The starting design was a 123-residue nanobody set against HxlR, an HTH-type transcriptional activator from Bacillota. Every structure and binding outcome described here was computed, and none was measured.

Target sequence: MATKQELEQYLDELRSCNNENYEGNTECPVKYTLEVIGGKWKLRILVKLLKNDVVRFNELKREIPGITNTMLSNSLRELEKDQLIIRNQYNEMPLRVEYELTNKGKSLLPLLYELYNWGRSQVESNI

Starting nanobody: EVQLVESGGGLVQPGRSLTLSCAASGFIYDDDIVGWYRQAPGKQRELVAAISDKITPNADSVKGRFTISRDNAKNSIYLQMNSLRPEDTALYYCAIGLYYLDDDDDDDDYGYWGQGTQVTVSS

This is the structural model for those sequences.
Amino acid sequence: MATKQELEQYLDELRSCNNENYEGNTECPVKYTLEVIGGKWKLRILVKLLKNDVVRFNELKREIPGITNTMLSNSLRELEKDQLIIRNQYNEMPLRVEYELTNKGKSLLPLLYELYNWGRSQVESNI
Amino acid sequence: EVQLVESGGGLVQPGRSLTLSCAASGFIYDDDIVGWYRQAPGKQRELVAAISDKITPNADSVKGRFTISRDNAKNSIYLQMNSLRPEDTALYYCAIGLYYLDDDDDDDDYGYWGQGTQVTVSS
């Protein structure tokens, strides 16, 4: 958990970050994070993979209501391209495919915990 | 959308060879899993060969006789069938998708399918 001083320093960095100017300035790290885990489905997929060490495609689909095969396959492809998950293929008939997190993907756990804490505090405040 | 068109079927004598082709229109990812299925009259559909970017499994009934291959430049998938037997008589389909090789789900979570091409092996 960040200290008050670390949060104030971060805020100062944000105010000096020229993220709206692409002309050679360093990109804000939060933009990178949003590009790799943002969107409707990726965080939900990552949470399921944290909960279960190894999963198959249809198990993920059953656990994420409303996701289509196309949405799931595209999300998994993007997560693999960004090195957050591994697609394991086994030489079986039918071919068996399983998904698991990389070490990079697992390193998101503290971030997801802070998202959970914030979300929980908002839901509890609306009682 | 992807459309799949199979060709190369026909009537052949036992022991002969055929090459089936599957032409895809539309985009196919290099990491898509592609399979050849067959269905004989009165039988369940059977996966006979699959290919991914890493491995190429075959059904035991066709092992050593059938070879799947893929030409990404031509957006085409092939099934080389050698030493054909009367038991190989069936309607042959190609299919594409990551999820249609997952056999722990009886729901139809298939990707794209072709119309099929008939192979008949008889004297």
């Amino acid at each position: 958990m960040a200290t008050k001083q670390e949060l104030e320093q971060y805020l100062d960095e944000l105010r000096s970050c020229n993220n709206e100017n692409y002309e050679g300035n360093t990109e804000c790290p939060v933009k990178y994070t949003l590009e790799v885990i943002g969107g409707k489905w990726k965080l939900r997929i990552l949470v399921k993979l944290l909960k279960n060490d190894v999963v198959r495609f249809n198990e993920l689909k059953r656990e994420i209501p409303g996701i289509t095969n196309t949405m799931l396959s595209n999300s998994l492809r993007e997560l693999e391209k960004d090195q957050l998950i591994i697609r394991n293929q086994y030489n079986e008939m039918p071919l068996r495919v399983e998904y698991e997190l990389t070490n990079k993907g697992k390193s998101l756990l503290p971030l997801l915990y802070e998202l959970y804490n914030w979300g929980r505090s908002q839901v509890e405040s609306n009682i | 959308e992807v459309q799949l068109v199979e060709s190369g079927g026909g009537l052949v004598q036992p022991g002969r060879s055929l090459t089936l082709s599957c032409a895809a229109s539309g985009f196919i990812y290099d990491d898509d899993i592609v399979g050849w299925y067959r269905q004989a009259p009165g039988k369940q559909r059977e996966l006979v060969a699959a290919i991914s970017d890493k491995i190429t499994p075959n059904a035991d009934s066709v092992k050593g006789r059938f070879t799947i291959s893929r030409d990404n430049a031509k957006n085409s998938i092939y099934l080389q069938m050698n030493s054909l037997r009367p038991e190989d008589t069936a309607l042959y389909y190609c299919a594409i998708g990551l999820y249609y090789l997952d056999d722990d789900d009886d729901d139809d979570d298939y990707g794209y399918w072709g119309q099929g091409t008939q192979v008949t092996v008889s004297s």

Residues are numbered sequentially along each chain, without an antibody scheme. In the starting model, CDR1 gathered Y29, D31 and D32 around R77 on a target helix. CDR2 lay along the target strand carrying Q89 and the loop after it, where M93, P94 and L95 offered a nonpolar surface. CDR3 reached target F57, N58 and N69.

The first mutant carried N58Y in CDR2, and the model predicted improved binding. Both asparagine and tyrosine only grazed target M93, so the benefit may have been indirect. Nearby, binder T56 gained a backbone hydrogen bond to target N91 and binder P57 met target E92, although binder D31, L47 and D53 lost contacts. N58Y was carried forward.

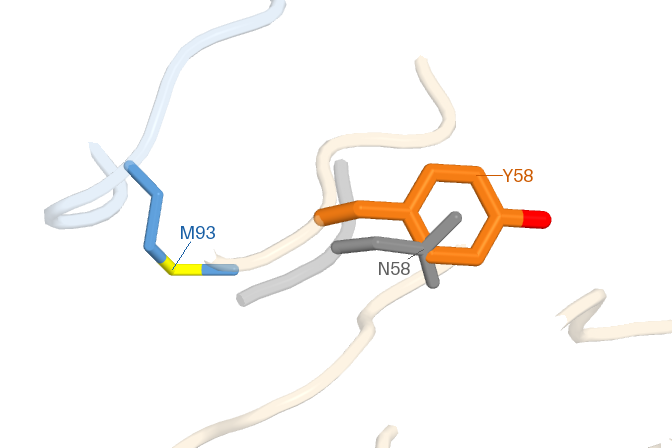
N58Y beside target M93, with the old side chain in gray, the new one in orange and the target in blue. Only one of the repeated predictions is pictured each time, with dashes for its possible hydrogen bonds; the text goes by what most predictions agree on, which may be fewer bonds.

Set against the best design so far, the mutant with P57G and L101D was predicted to bind far worse. Binder P57 had rested against target N91, E92 and M93, while binder L101 had brushed target L95. The mutant could not be placed reliably. Loosening CDR2 with glycine or bringing a charge near a nonpolar patch could each have been responsible, and neither change was kept.

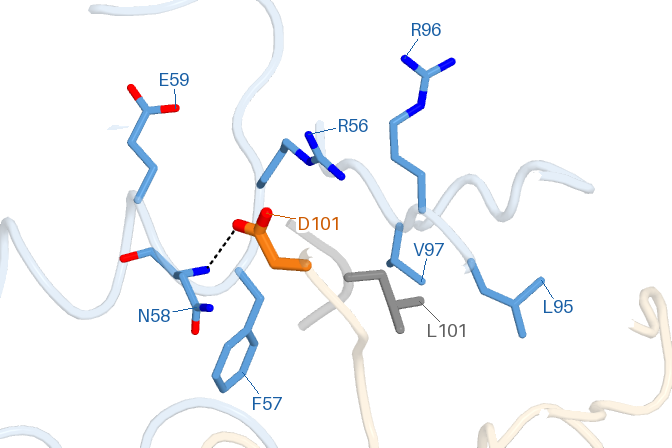
L101D with target R56, F57, N58, L95 and V97 among the surrounding residues.

Y29D was classed as preserving predicted affinity. The CDR1 tyrosine had lain against target R77, and aspartate maintained contact while adding a salt bridge. Binder Y100 also gained a backbone hydrogen bond to target N58. These additions may only have offset the loss of the ring, and Y29 stayed.

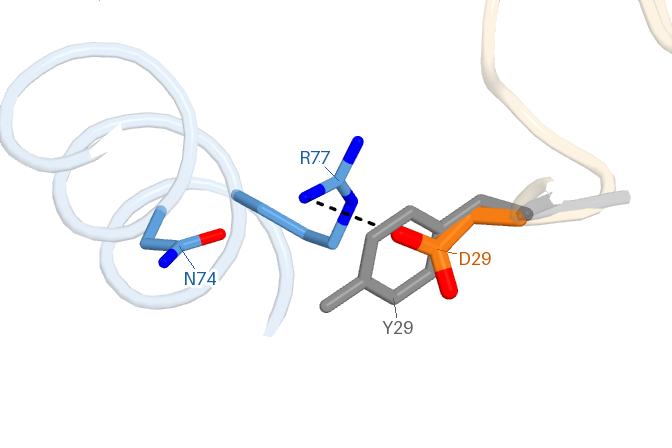
Y29D near target N74 and R77.

For I33E, the model returned greatly impaired binding. The CDR1 isoleucine had nestled among target R87, Q89 and L95, and with glutamate no dependable arrangement of the complex emerged. Despite the nearby arginine, the site probably needed a nonpolar side chain, since stripping water from a carboxylate is costly. The change was dropped.

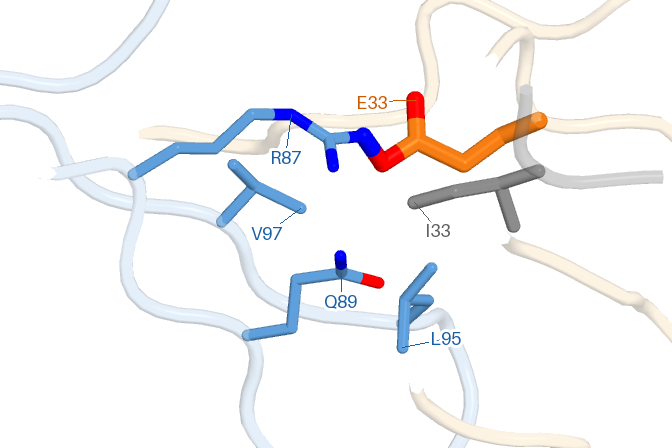
I33E among target R87, Q89, L95 and V97.

Compared with the best design so far, D105F was indistinguishable in predicted binding. Neither side chain at this CDR3 position held a lasting contact in this comparison, so the ring apparently found nothing to rest on. D105 remained.

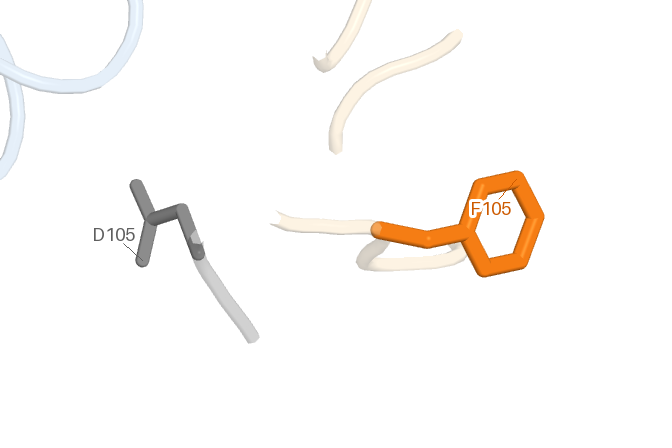
D105F with the old binder laid onto the new pose and no target residue close enough to draw.

The mutant combining A50M and L98E was classed as enhancing predicted affinity. In CDR2, alanine had made no consistent contact, whereas the longer methionine reached target M93, P94 and L95. In CDR3, leucine had only skimmed target L95. Glutamate instead lay against target F57, V97 and Y99, hydrogen bonded to that tyrosine and formed a salt bridge with target R87. Such partners can repay the cost of burying a charge. Binder L47, D53 and I55 also gained contacts, while T56 and Y100 lost some. Both changes looked chemically apt, but neither was tested alone, and they went forward together.

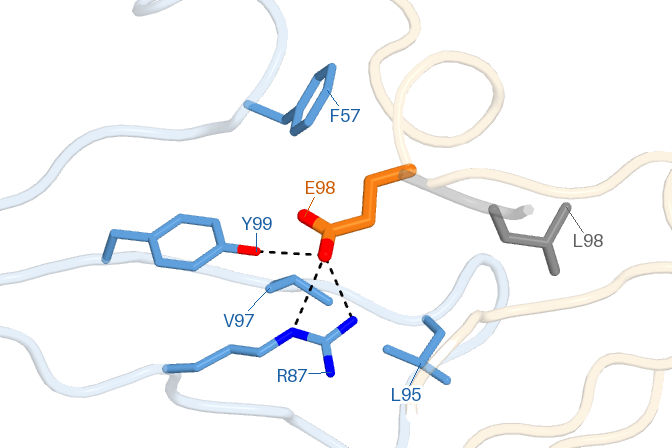
L98E among target F57, R87, L95, V97 and Y99.

Y29D was tried again on this new background, and the model predicted impaired binding. Aspartate replaced the ring's contact with a salt bridge to target R77, but binder D31 lost its own bridge to that arginine, along with an unfavorable approach to target E80. The neighboring aspartates may have competed for one partner. A change that had been neutral in one background was costly in another, and Y29 stayed.

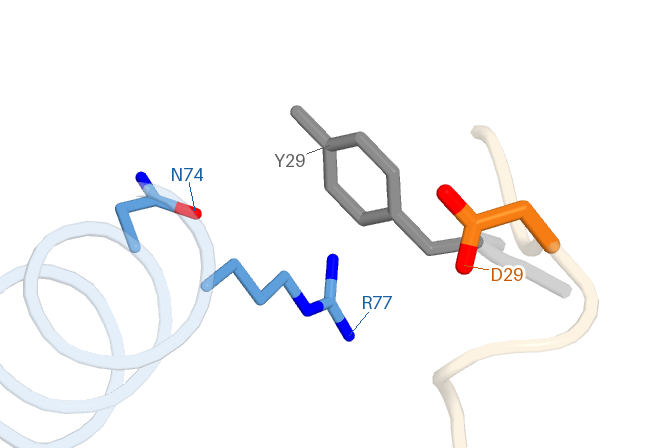
Y29D alongside target N74 and R77.

D105S matched the best design so far in predicted binding. Here the aspartate had touched and hydrogen bonded to target N58, while serine made no lasting contact. That interaction seemed to contribute little, and the change was not adopted.

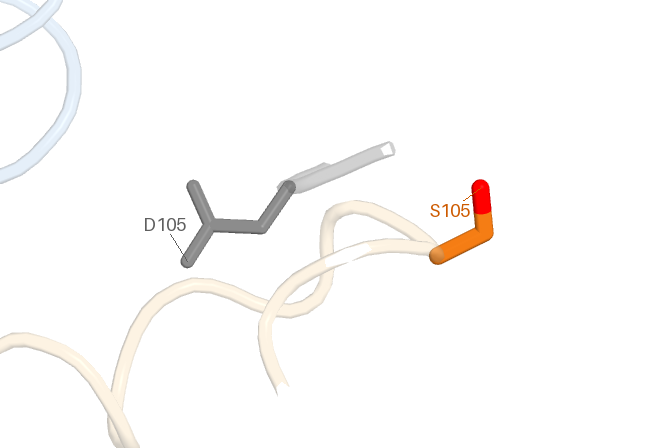
D105S with the old binder overlaid on the new pose and no target residue within drawing range.

The pair D53Q and A59W was classed as sharply lowering predicted affinity. Glutamine lost the hydrogen bond from binder D53 to target Q89, while tryptophan leaned on target M93, which alanine had scarcely reached. The lost bond may have mattered, although it had also vanished in the favorable N58Y mutant, or the bulky ring may have strained the fit. The effects could not be separated, and both changes were dropped.

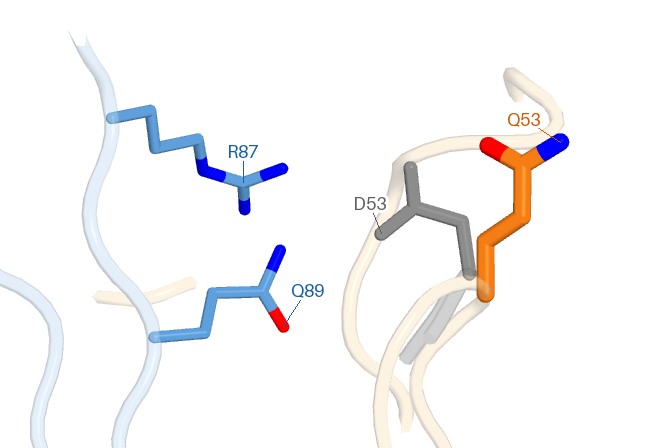
D53Q near target R87 and Q89.

For Y29F, the model returned unaltered binding. Phenylalanine lay against target R77 as tyrosine had, suggesting that the hydroxyl was dispensable. Either aromatic face can suit the flat, positively charged end of an arginine. Y29 was retained.

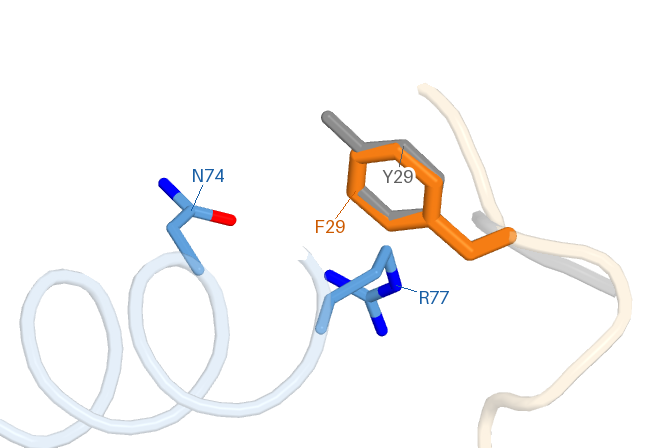
Y29F near target N74 and R77.

Set beside the best design so far, K54H was predicted to bind about equally well. Histidine gave up the lysine's contact with target Q89, and binder I55 drew away from target Q89 and Y90. A new salt bridge between binder D31 and target R87 may have compensated. K54 stayed.

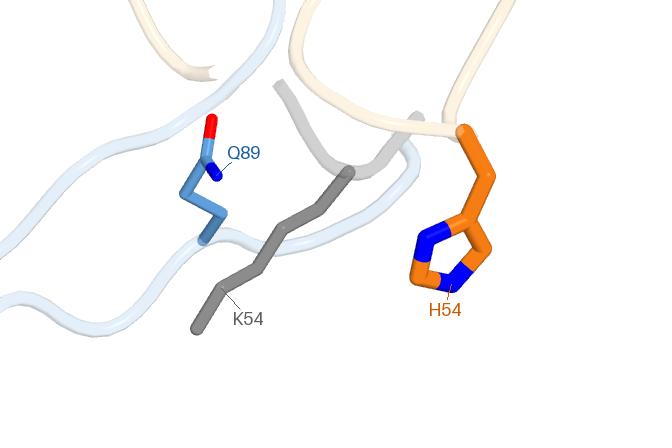
K54H beside target Q89.

The mutant with D31M and D105T was classed as lowering predicted affinity. Binder D31 had formed a salt bridge with target R77 and a backbone hydrogen bond to target R87, whereas methionine merely grazed R77. Threonine lost the hold of D105 on target N58, and binder Y99 left target F57. Since other replacements of D105 had been tolerated, D31M was the likelier cause, even though it removed a like charge near target E80. Neither change was kept.

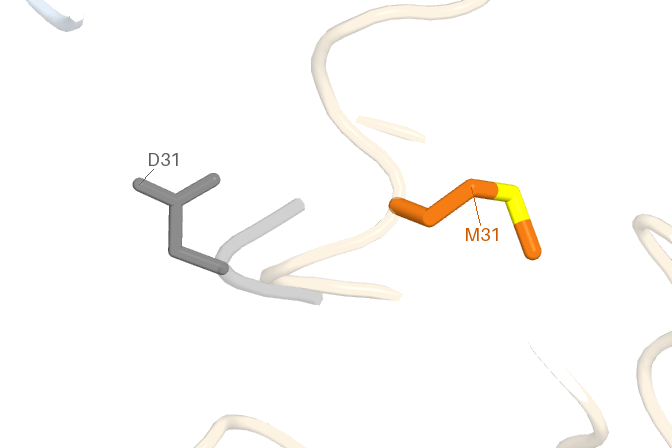
D31M with the old binder superposed on the new pose and no target residue near enough to show.

For D32G with A59S, the model predicted impaired binding. Glycine removed the salt bridge from binder D32 to target R77, while serine touched target M93 as lightly as alanine had. Farther off, binder E98 lost its hydrogen bond to target Y99, and binder Y99 lost contact with target F57. The missing charge and a looser CDR1 offered a plausible explanation, though D32G was not isolated. The pair was set aside.

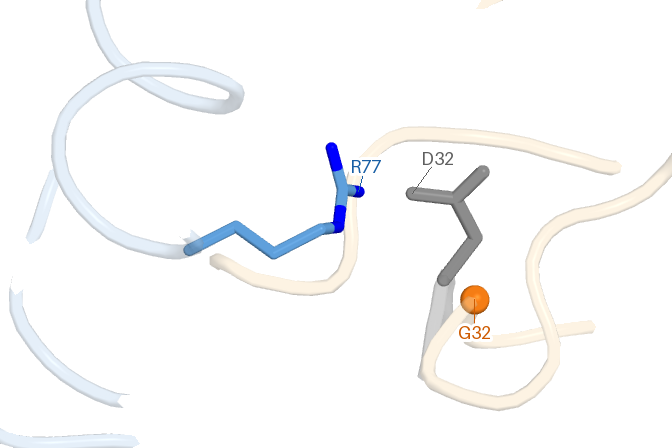
D32G beside target R77.

D104Q could not be distinguished from the best design so far in predicted binding. The CDR3 aspartate had formed a salt bridge with target R62, and glutamine found no regular partner. Salt bridges exposed to water often add little, which may have been the case here. D104 remained.

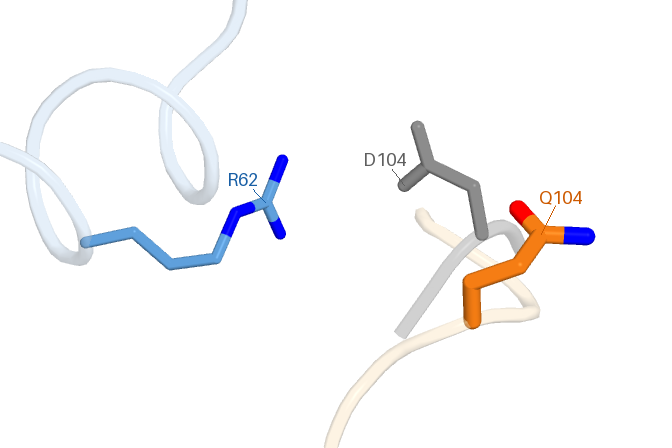
D104Q near target R62.

D104E was classed as preserving predicted affinity. Glutamate kept the charge but also lost the bridge to target R62, again suggesting that this pairing was dispensable. The change was not taken forward.

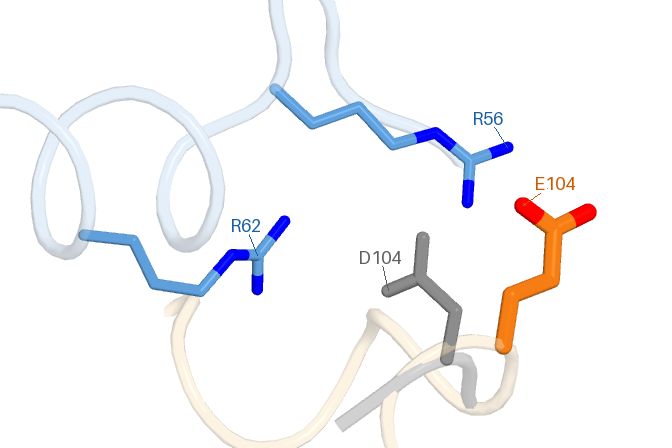
D104E near target R56 and R62.

For S52H, the model returned severely impaired binding. The small CDR2 serine had hydrogen bonded to target Q89, and the histidine mutant had no trustworthy placement on the target. A ring probably could not fit where the short hydroxyl side chain had sat, so S52 stayed.

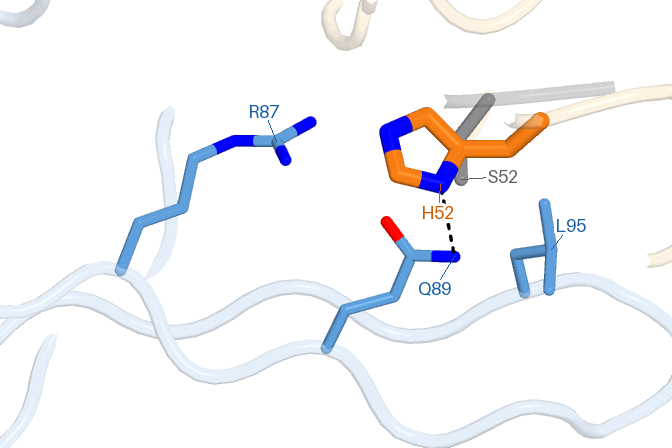
S52H among target R87, Q89 and L95.

Compared with the best design so far, the binder's Y99H mutant was predicted to bind better. Histidine preserved the tyrosine's contacts with target F57 and N69 and its backbone hydrogen bond to target N58, and it added a hydrogen bond to N69. The smaller ring, with its polar nitrogens, seemed to suit a site bordered by both an aromatic group and an amide. Y99H was carried forward.

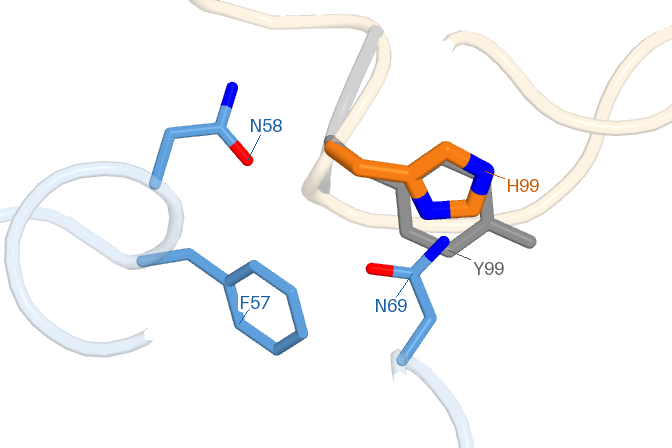
Y99H among target F57, N58 and N69.

The mutant pairing Y29F with L101D was classed as sharply lowering predicted affinity. Phenylalanine again kept the contact with target R77. Binder L101 had rested on target V97, but aspartate turned to target R56 and N58, forming a salt bridge with the arginine. Meanwhile, binder E98 lost its close fit against target V97 and Y99, and binder D105 lost a bridge to target R62. Y29F alone had been neutral in an earlier background, which pointed to L101D. Its new charge pair apparently could not replace the lost nonpolar contacts, and neither change was kept.

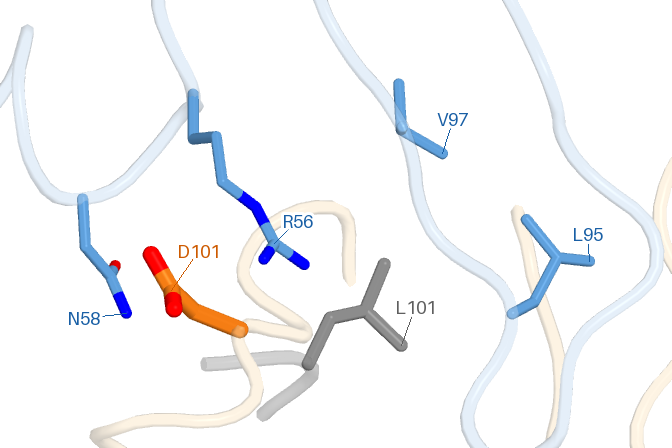
L101D among target R56, N58, L95 and V97.

The best design overall carried A50M, N58Y, L98E and Y99H. It was predicted to bind far better than the start, and its interface was modelled with confidence.

Final nanobody: EVQLVESGGGLVQPGRSLTLSCAASGFIYDDDIVGWYRQAPGKQRELVAMISDKITPYADSVKGRFTISRDNAKNSIYLQMNSLRPEDTALYYCAIGEHYLDDDDDDDDYGYWGQGTQVTVSS

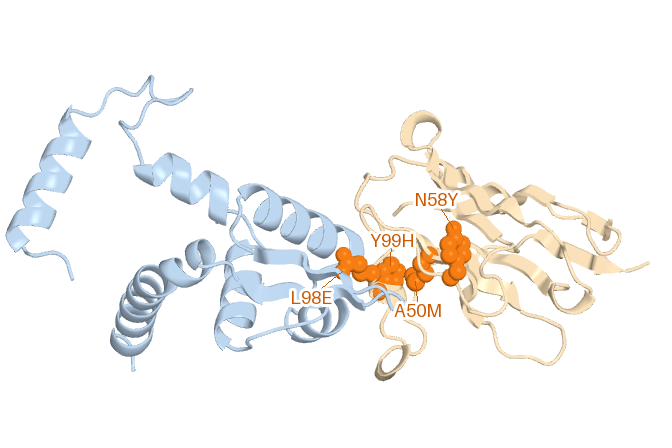
The whole final complex, with the target in pale blue, the binder in pale orange and the side chains that differ from the start as orange spheres.

Taken together, the predictions favored a binder that met target R77 with an aromatic ring at position 29 and aspartates at 31 and 32. Along the target loop from M93 to L95, the favored design presented nonpolar I33, L47, M50, I55 and P57, with tyrosine at binder position 58 apparently helping indirectly. Target Q89 was best served by short hydrogen-bonding side chains at binder positions 52 and 53. In CDR3, the preferred combination was glutamate at 98 facing target R87 and Y99, histidine at 99 against target F57 and N69, and leucine at 101 on target V97. Binder positions 54, 104 and 105 tolerated the single changes tried but gained nothing from them.

The predictions argued against a negative charge at binder position 33, bulk at 52 and a further aspartate at 29. Less directly, because the evidence came from paired changes, they also disfavored aspartate at 101, removing the acids at 31 or 32, and combining glutamine at 53 with tryptophan at 59. Although this surface was rich in arginine, an added acid was favored only where it also fitted closely against its neighbors and had a hydrogen-bonding partner.